Biochemist: The target is a DUF4440 domain-containing protein from Bacillales: MSDDKEKILAVYQRINEAMVNKDTEMLDNIFNDNHKFLHMNGYQQSKQEWLEQIENEEMKYFKTMPQKITVTFNGNTAILICDNKIDARIYGIRNTWSMKVRMYFEKRGEEWFPVRASESTSI

The starting binder is a nanobody: QWQLVESGGGLVQAGGSLRLSCTASGFTISEYIAGWYRQTAGNEREWVAFIFVNGNIFYADSVKGRFTISRDNAKNTVYLQMNSLKPEDTAVYYCATIRPGRRRVTRYWGQGTPVTVSS

The predicted pose of the binder on its target:
Amino acid sequence: MSDDKEKILAVYQRINEAMVNKDTEMLDNIFNDNHKFLHMNGYQQSKQEWLEQIENEEMKYFKTMPQKITVTFNGNTAILICDNKIDARIYGIRNTWSMKVRMYFEKRGEEWFPVRASESTSI
Amino acid sequence: QWQLVESGGGLVQAGGSLRLSCTASGFTISEYIAGWYRQTAGNEREWVAFIFVNGNIFYADSVKGRFTISRDNAKNTVYLQMNSLKPEDTAVYYCATIRPGRRRVTRYWGQGTPVTVSS
């Protein structure tokens, strides 16, 4: 029980660290090519668009501060919900963004992988 | 031709108020991230307030509680109500729209409207 949750939390932590470190290679490896990113401005972004905007610093992450994380399991699938405060400059607007992040996971063997989409809404 | 036209700047005493307007022509302002930057001489433009396409509003810490941004879609106009003005608010205020595009983010700027807050 806690082992699967710990694995998902580790993946989410690795994602957040890669965002701050501008490690687009790590992010490319974590997410499949069809993964969609639904941002709090209502814009849906492909993985390629998101990574390009991280690389060119139109989406620059300085720090993430997860406040509350919930993981809900349904067999080999899980939903992570995080209330996260993210210090970022998005399209030239530097702010500490309070957002609720929803991320879907599937278990494959002993590992958990993000799938389908990541959704962010403002709190 | 696509344009952003600002108005409402001027000279005001500290503690006073001004209302800036930014009217878009040639495009629908509510389809873009829209808002205000300001710039003092020799410095980069700094953001002040923005409305996102979905209506979410954000303020820089230095203006929270004093400035209010709003959007009138029927007039294709974004407003900045500036209350309790301080000499530190003296700047050229620029209306801006941001198209968050797929590969490139583009920014459109108005001409700027000067605001001077005297002590």

Where do they meet?

Structural biologist: Numbering sequentially along each chain, without an antibody scheme, the binder's framework Trp47 and CDR2 cover target Met40, Asn41 and the strand residues Ile93 to Asn95, Trp97 and Ser122. CDR3 reaches the target's loop residues Glu58 and Tyr91 and helical Glu49 and Gln53. Every structure here, like every gain or loss, is a computational estimate rather than a measurement.

Biochemist: The first trial is R102G, in CDR3, where the arginine rests against target Glu49. I only have budget for variants predicted to improve binding. Does it qualify?

Structural biologist: It qualifies; predicted binding goes up, so this becomes the reference, the design we edit and compare against. Gly102's backbone hydrogen-bonds to target Gln53, and binder Pro100 gains such a bond while Gly101 loses one. Glycine's flexibility probably lets the loop settle against the helix.

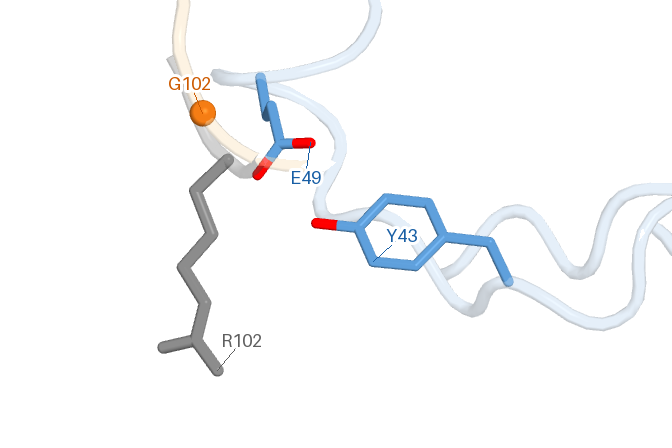
R102G beside target Tyr43 and Glu49, with the old side chain gray, the new residue orange and target residues blue. Dashes in these pictures mark polar contacts in a single prediction; the text counts only contacts that most of the models share.

Biochemist: Next is V105L. This CDR3 valine touches target Glu58 and Tyr91, and its backbone hydrogen-bonds to Glu58. Is the variant predicted to be stronger or weaker than the reference?

Structural biologist: Much weaker, and without a reliable pose to inspect. Leucine is longer and branches farther from the backbone, which may fit poorly here.

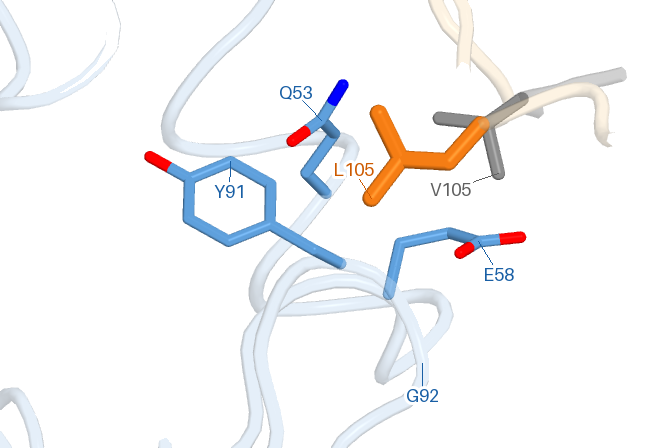
V105L with target Gln53, Glu58, Tyr91 and Gly92.

Biochemist: I57T/P100L/V105I changes that valine again. CDR2's Ile57 has no steady contact, while Pro100 lies against target Tyr43 and Tyr91, with backbone hydrogen bonds to Gln53 and Tyr91. Do these edits make the modelled binder less effective?

Structural biologist: Yes, far less, and its placement is uncertain. Losing proline's rigid ring could unsettle CDR3, but the three effects can't be separated.

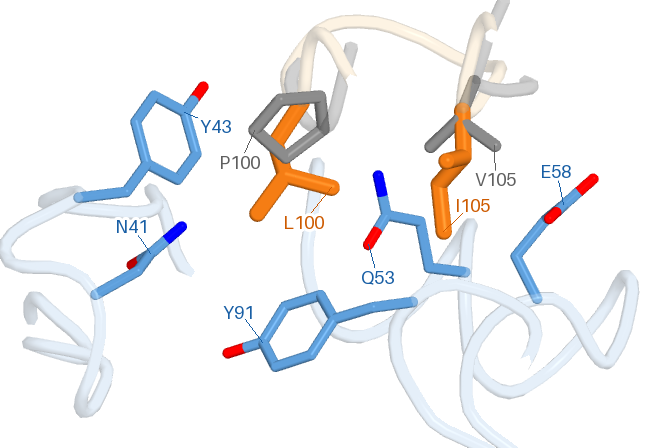
P100L and V105I with target Asn41, Tyr43, Gln53, Glu58 and Tyr91.

Biochemist: Take N54Q/I98F/R103Y. CDR2's Asn54 hydrogen-bonds to the target's Met40 backbone and touches Asn41. In CDR3, Ile98 sits against target Tyr91 and Ile93, while Arg103 makes a salt bridge to target Glu52 and a backbone hydrogen bond to target Asn56. Is the predicted effect on affinity positive, negative or null?

Structural biologist: Strongly negative, with no dependable pose. A longer amide, a bulkier ring or the lost charge could each be responsible.

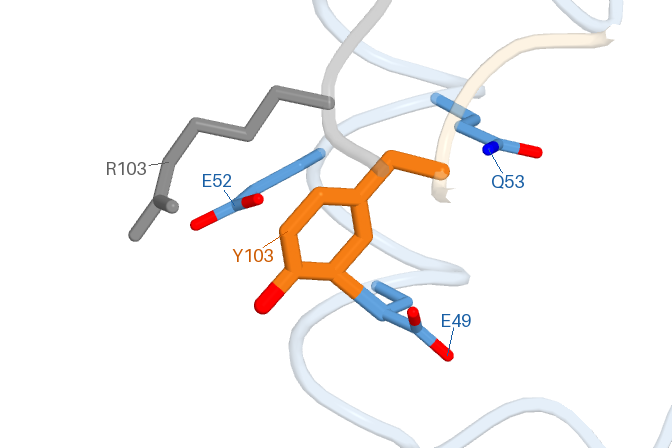
R103Y with target Glu49, Glu52 and Gln53.

Biochemist: I98W alone replaces that isoleucine against target Tyr91 and Ile93. Does it retain, exceed or fall short of the reference's predicted binding?

Structural biologist: It falls far short. No convincing complex emerges, so I can only infer that the broad indole doesn't fit where isoleucine does.

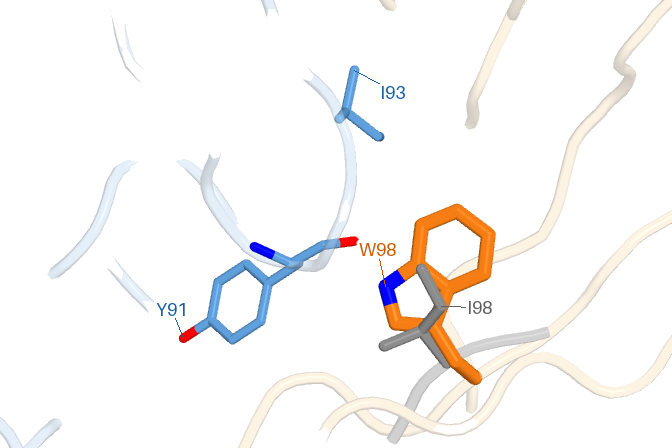
I98W with target Tyr91 and Ile93.

Biochemist: Now I33L/N56S/R104Y. CDR1's Ile33 touches target Tyr91. The binder's Asn56, in CDR2, hydrogen-bonds to target Ser122 and the Met40 backbone, and CDR3's Arg104 leans on the target's own Asn56. Does this variant earn a place in my budget?

Structural biologist: It doesn't; predicted binding goes down. Tyr104 still meets target Asn56, but Leu33 only grazes target Asn41 and Tyr91, and Ser56 scarcely reaches target Met40 and Ser122. Looser packing and lost hydrogen bonds may both contribute.

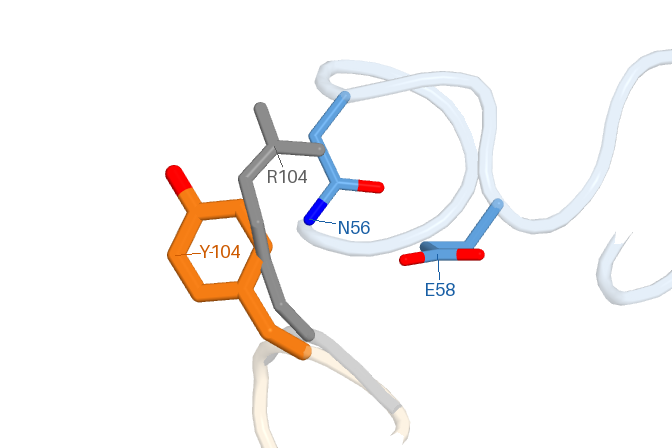
R104Y with target Asn56 and Glu58.

Biochemist: I98D puts an acid where isoleucine meets target Tyr91 and Ile93. Should I expect a stronger binder or a weaker one?

Structural biologist: A far weaker one is predicted, with no trustworthy pose. Taking a carboxylate out of water to face those hydrophobic side chains is probably costly.

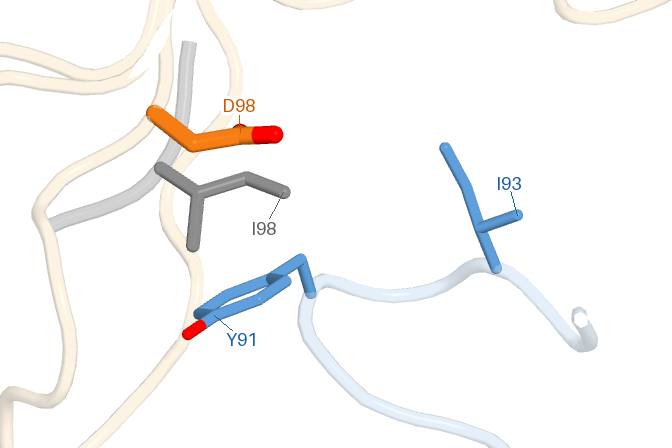
I98D with target Tyr91 and Ile93.

Biochemist: N56S/F58M/R104D changes CDR2's Phe58, which rests on target Met40 and Trp97, along with the asparagine bonded to target Met40 and Ser122 and the arginine against target Asn56. Is the binder rendered less effective?

Structural biologist: Yes, much less in the prediction, and its contacts can't be assigned. Methionine lacks the flat ring that suits that patch, and Asp104 might be repelled by target Glu58, but neither edit is isolated.

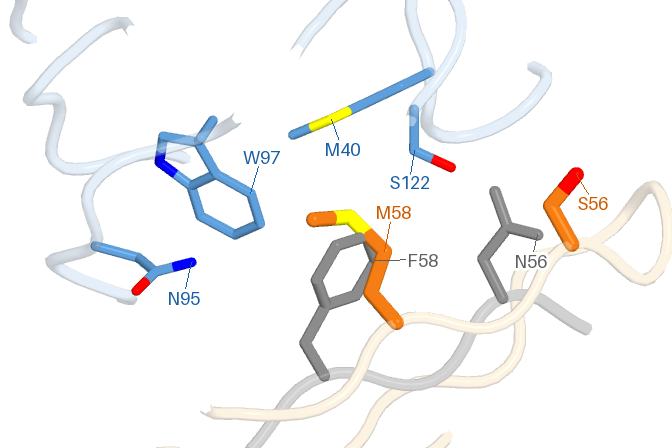
F58M and N56S with target Met40, Asn95, Trp97 and Ser122.

Biochemist: Consider F52Y/R103T/R104F. CDR2's Phe52 contacts target Asn41 and Trp97. Both arginines contact target Asn56, and Arg103 pairs with target Glu52. Positive, negative or null for affinity?

Structural biologist: The computed effect is sharply negative, leaving no clear binding mode. The added hydroxyl may be hard to accommodate, or removing two positive charges near the target's glutamates may hurt.

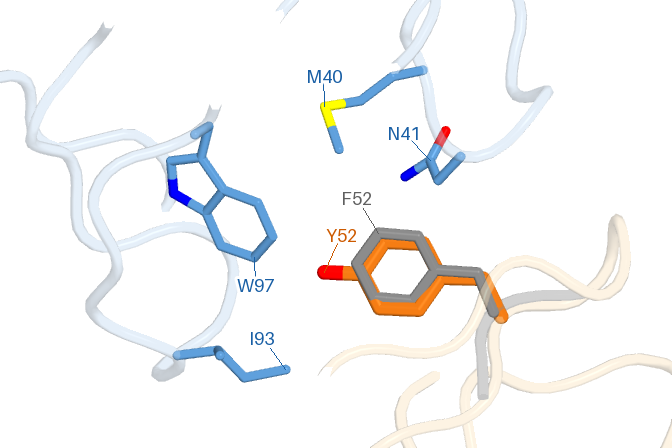
F52Y with target Met40, Asn41, Ile93 and Trp97.

Biochemist: Then I33L/F58Y/G101P. Ile33 touches target Tyr91, Phe58 covers target Met40 and Trp97, and CDR3's Gly101 just brushes target Tyr43, Glu49 and Gln53. Does predicted binding match, exceed or fall short of the reference?

Structural biologist: It falls short. Yet Leu33 packs against target Asn41 and Tyr91, Tyr58 keeps both partners, and Pro101 meets target Tyr43. The contacts don't explain this loss.

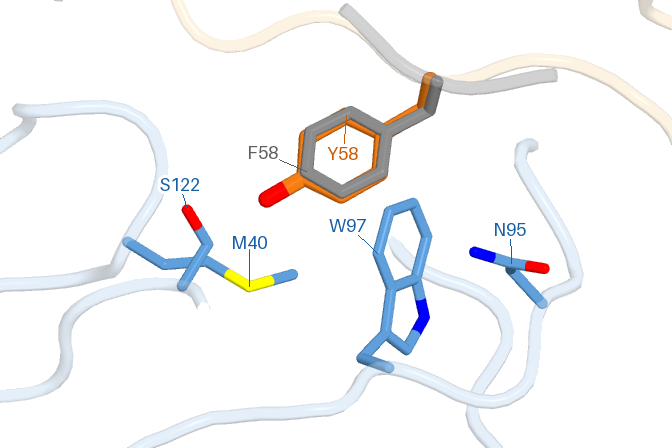
F58Y with target Met40, Asn95, Trp97 and Ser122.

Biochemist: N56S/G101V/R104T changes that lightly touching glycine, the asparagine bonded to target Met40 and Ser122, and the arginine on target Asn56. Does it qualify as an improvement worth funding?

Structural biologist: No, modelled binding drops. Ser56 hydrogen-bonds to target Ser122 but not Met40, and Val101 rests on target Tyr43. Thr104 has no steady partner, and binder Asn54 loses its packing against target Asn41. Those losses may outweigh the new contact.

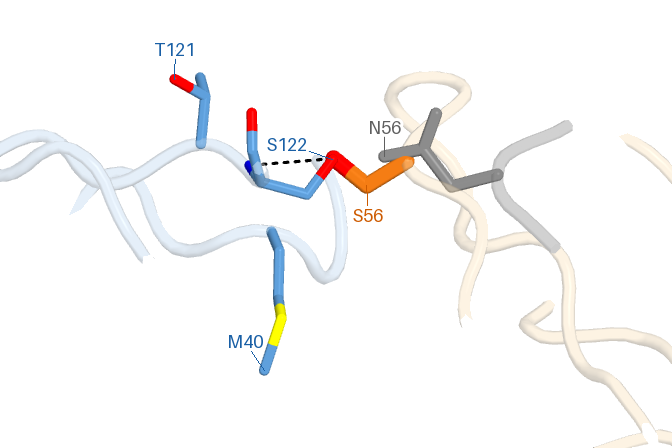
N56S with target Met40, Thr121 and Ser122.

Biochemist: What about I33Q/V105I/T106L? Ile33 touches target Tyr91, Val105 contacts target Glu58 and Tyr91, and neighbouring Thr106 has no steady contact. Stronger or weaker?

Structural biologist: It is predicted to be stronger, and becomes the reference. Gln33 hydrogen-bonds to target Asn41 and the Tyr91 backbone. Ile105 packs against target Glu58 and Gly92, without valine's backbone bond, and Leu106 makes no lasting contact. Binder Phe52 gains target Ile93 and Ile98 gains target Gly92, though binder Asn56 loses its bond to target Ser122. Glutamine plausibly satisfies polar groups that isoleucine cannot, but the credit belongs to the set.

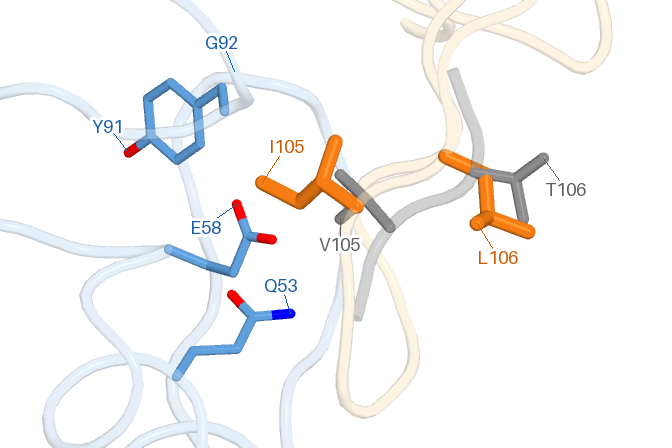
V105I and T106L with target Gln53, Glu58, Tyr91 and Gly92.

Biochemist: Next, F52M/F58T/R107L. Phe52 now touches target Asn41, Tyr91, Ile93 and Trp97, and Phe58 touches target Met40, Trp97 and Ser122. CDR3's Arg107 lies against target Gly92 and hydrogen-bonds to its backbone. Do these edits impair binding?

Structural biologist: Yes, predicted binding suffers badly, and no pose is credible. Stripping both rings from around target Trp97 is a likely cause, though losing the arginine may also matter.

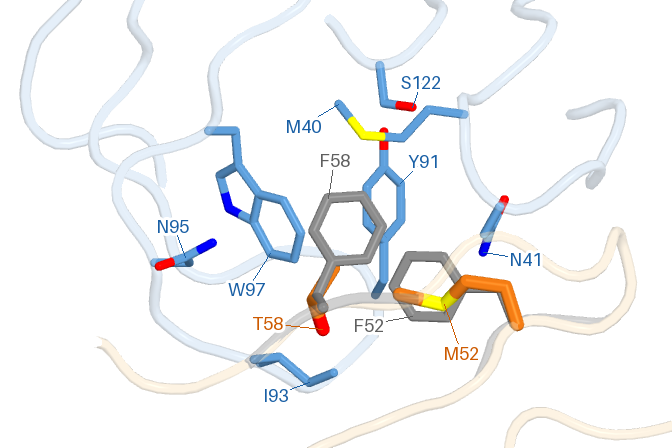
F52M and F58T, laid onto the earlier design's pose, with target Met40, Asn41, Tyr91, Ile93 and Trp97.

Biochemist: I98K replaces the isoleucine now against target Gly92 and Ile93. Is the expected effect on affinity positive, negative or null?

Structural biologist: Heavily negative, with the placement unresolved. Taken with tryptophan and aspartate, lysine suggests that this spot needs a moderately sized, nonpolar side chain.

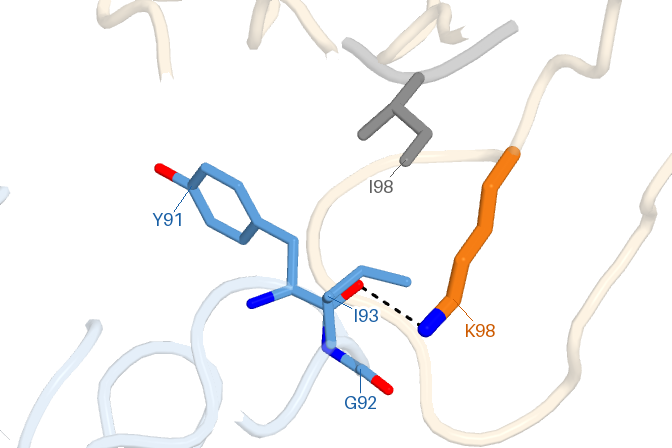
I98K with target Tyr91, Gly92 and Ile93.

Biochemist: In Q33F/V53I/R107E, the old glutamine bonds to target Asn41 and Tyr91, CDR2's Val53 skims target Asn41, and Arg107 bonds to target Gly92. Does the variant retain, exceed or fall short of the reference's binding?

Structural biologist: It is predicted to fall far short. Phe33 touches the same partners without hydrogen bonds, Ile53 still only skims Asn41, and Glu107 hardly reaches Gly92. Neither phenylalanine's ring nor glutamate's carboxylate can donate a hydrogen bond, which may explain the loss.

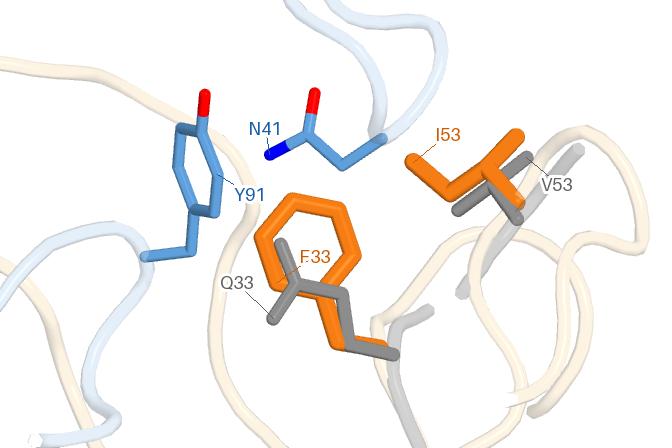
Q33F and V53I with target Asn41 and Tyr91.

Biochemist: Which design comes out best overall?

Structural biologist: I33Q/R102G/V105I/T106L, which is predicted to bind far better than the start, with moderate confidence in its interface: QWQLVESGGGLVQAGGSLRLSCTASGFTISEYQAGWYRQTAGNEREWVAFIFVNGNIFYADSVKGRFTISRDNAKNTVYLQMNSLKPEDTAVYYCATIRPGGRRILRYWGQGTPVTVSS

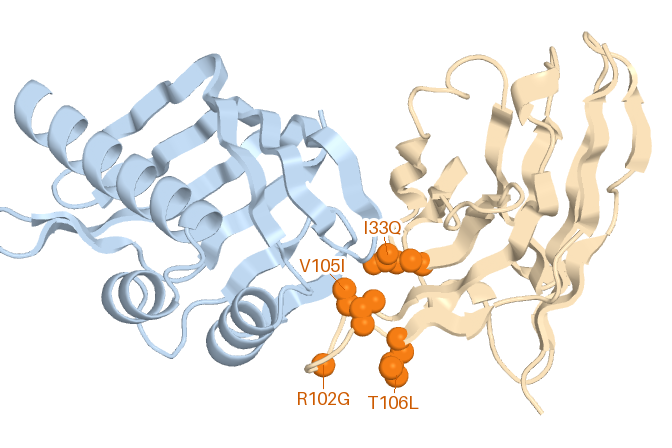
The final complex, with the target pale blue, the binder pale orange and side chains that differ from the start as orange spheres.

Biochemist: So what does this target want from a binder?

Structural biologist: The predictions favor a hydrophobic core: aromatic Trp47, Phe50, Phe52 and Phe58 over target Met40, Ile93 and Trp97, with aliphatic Ile98 against target Gly92 and Ile93. Around it, they favor hydrogen-bond donors for the target's backbone, with binder Gln33 reaching Tyr91, binder Asn54 and Asn56 reaching Met40, and binder Arg107 reaching Gly92. In CDR3, they favor flexible Gly102 beside the target's helix, Arg103's backbone bond to target Asn56, and positive Arg104 and beta-branched Ile105 against target Glu58.

They most directly disfavor tryptophan or a charge at binder position 98, and leucine at 105. Replacing the binder's Phe52, Asn56, Phe58, Pro100 or the arginines at 103, 104 and 107 also looks unfavorable, though that evidence comes only from combined edits.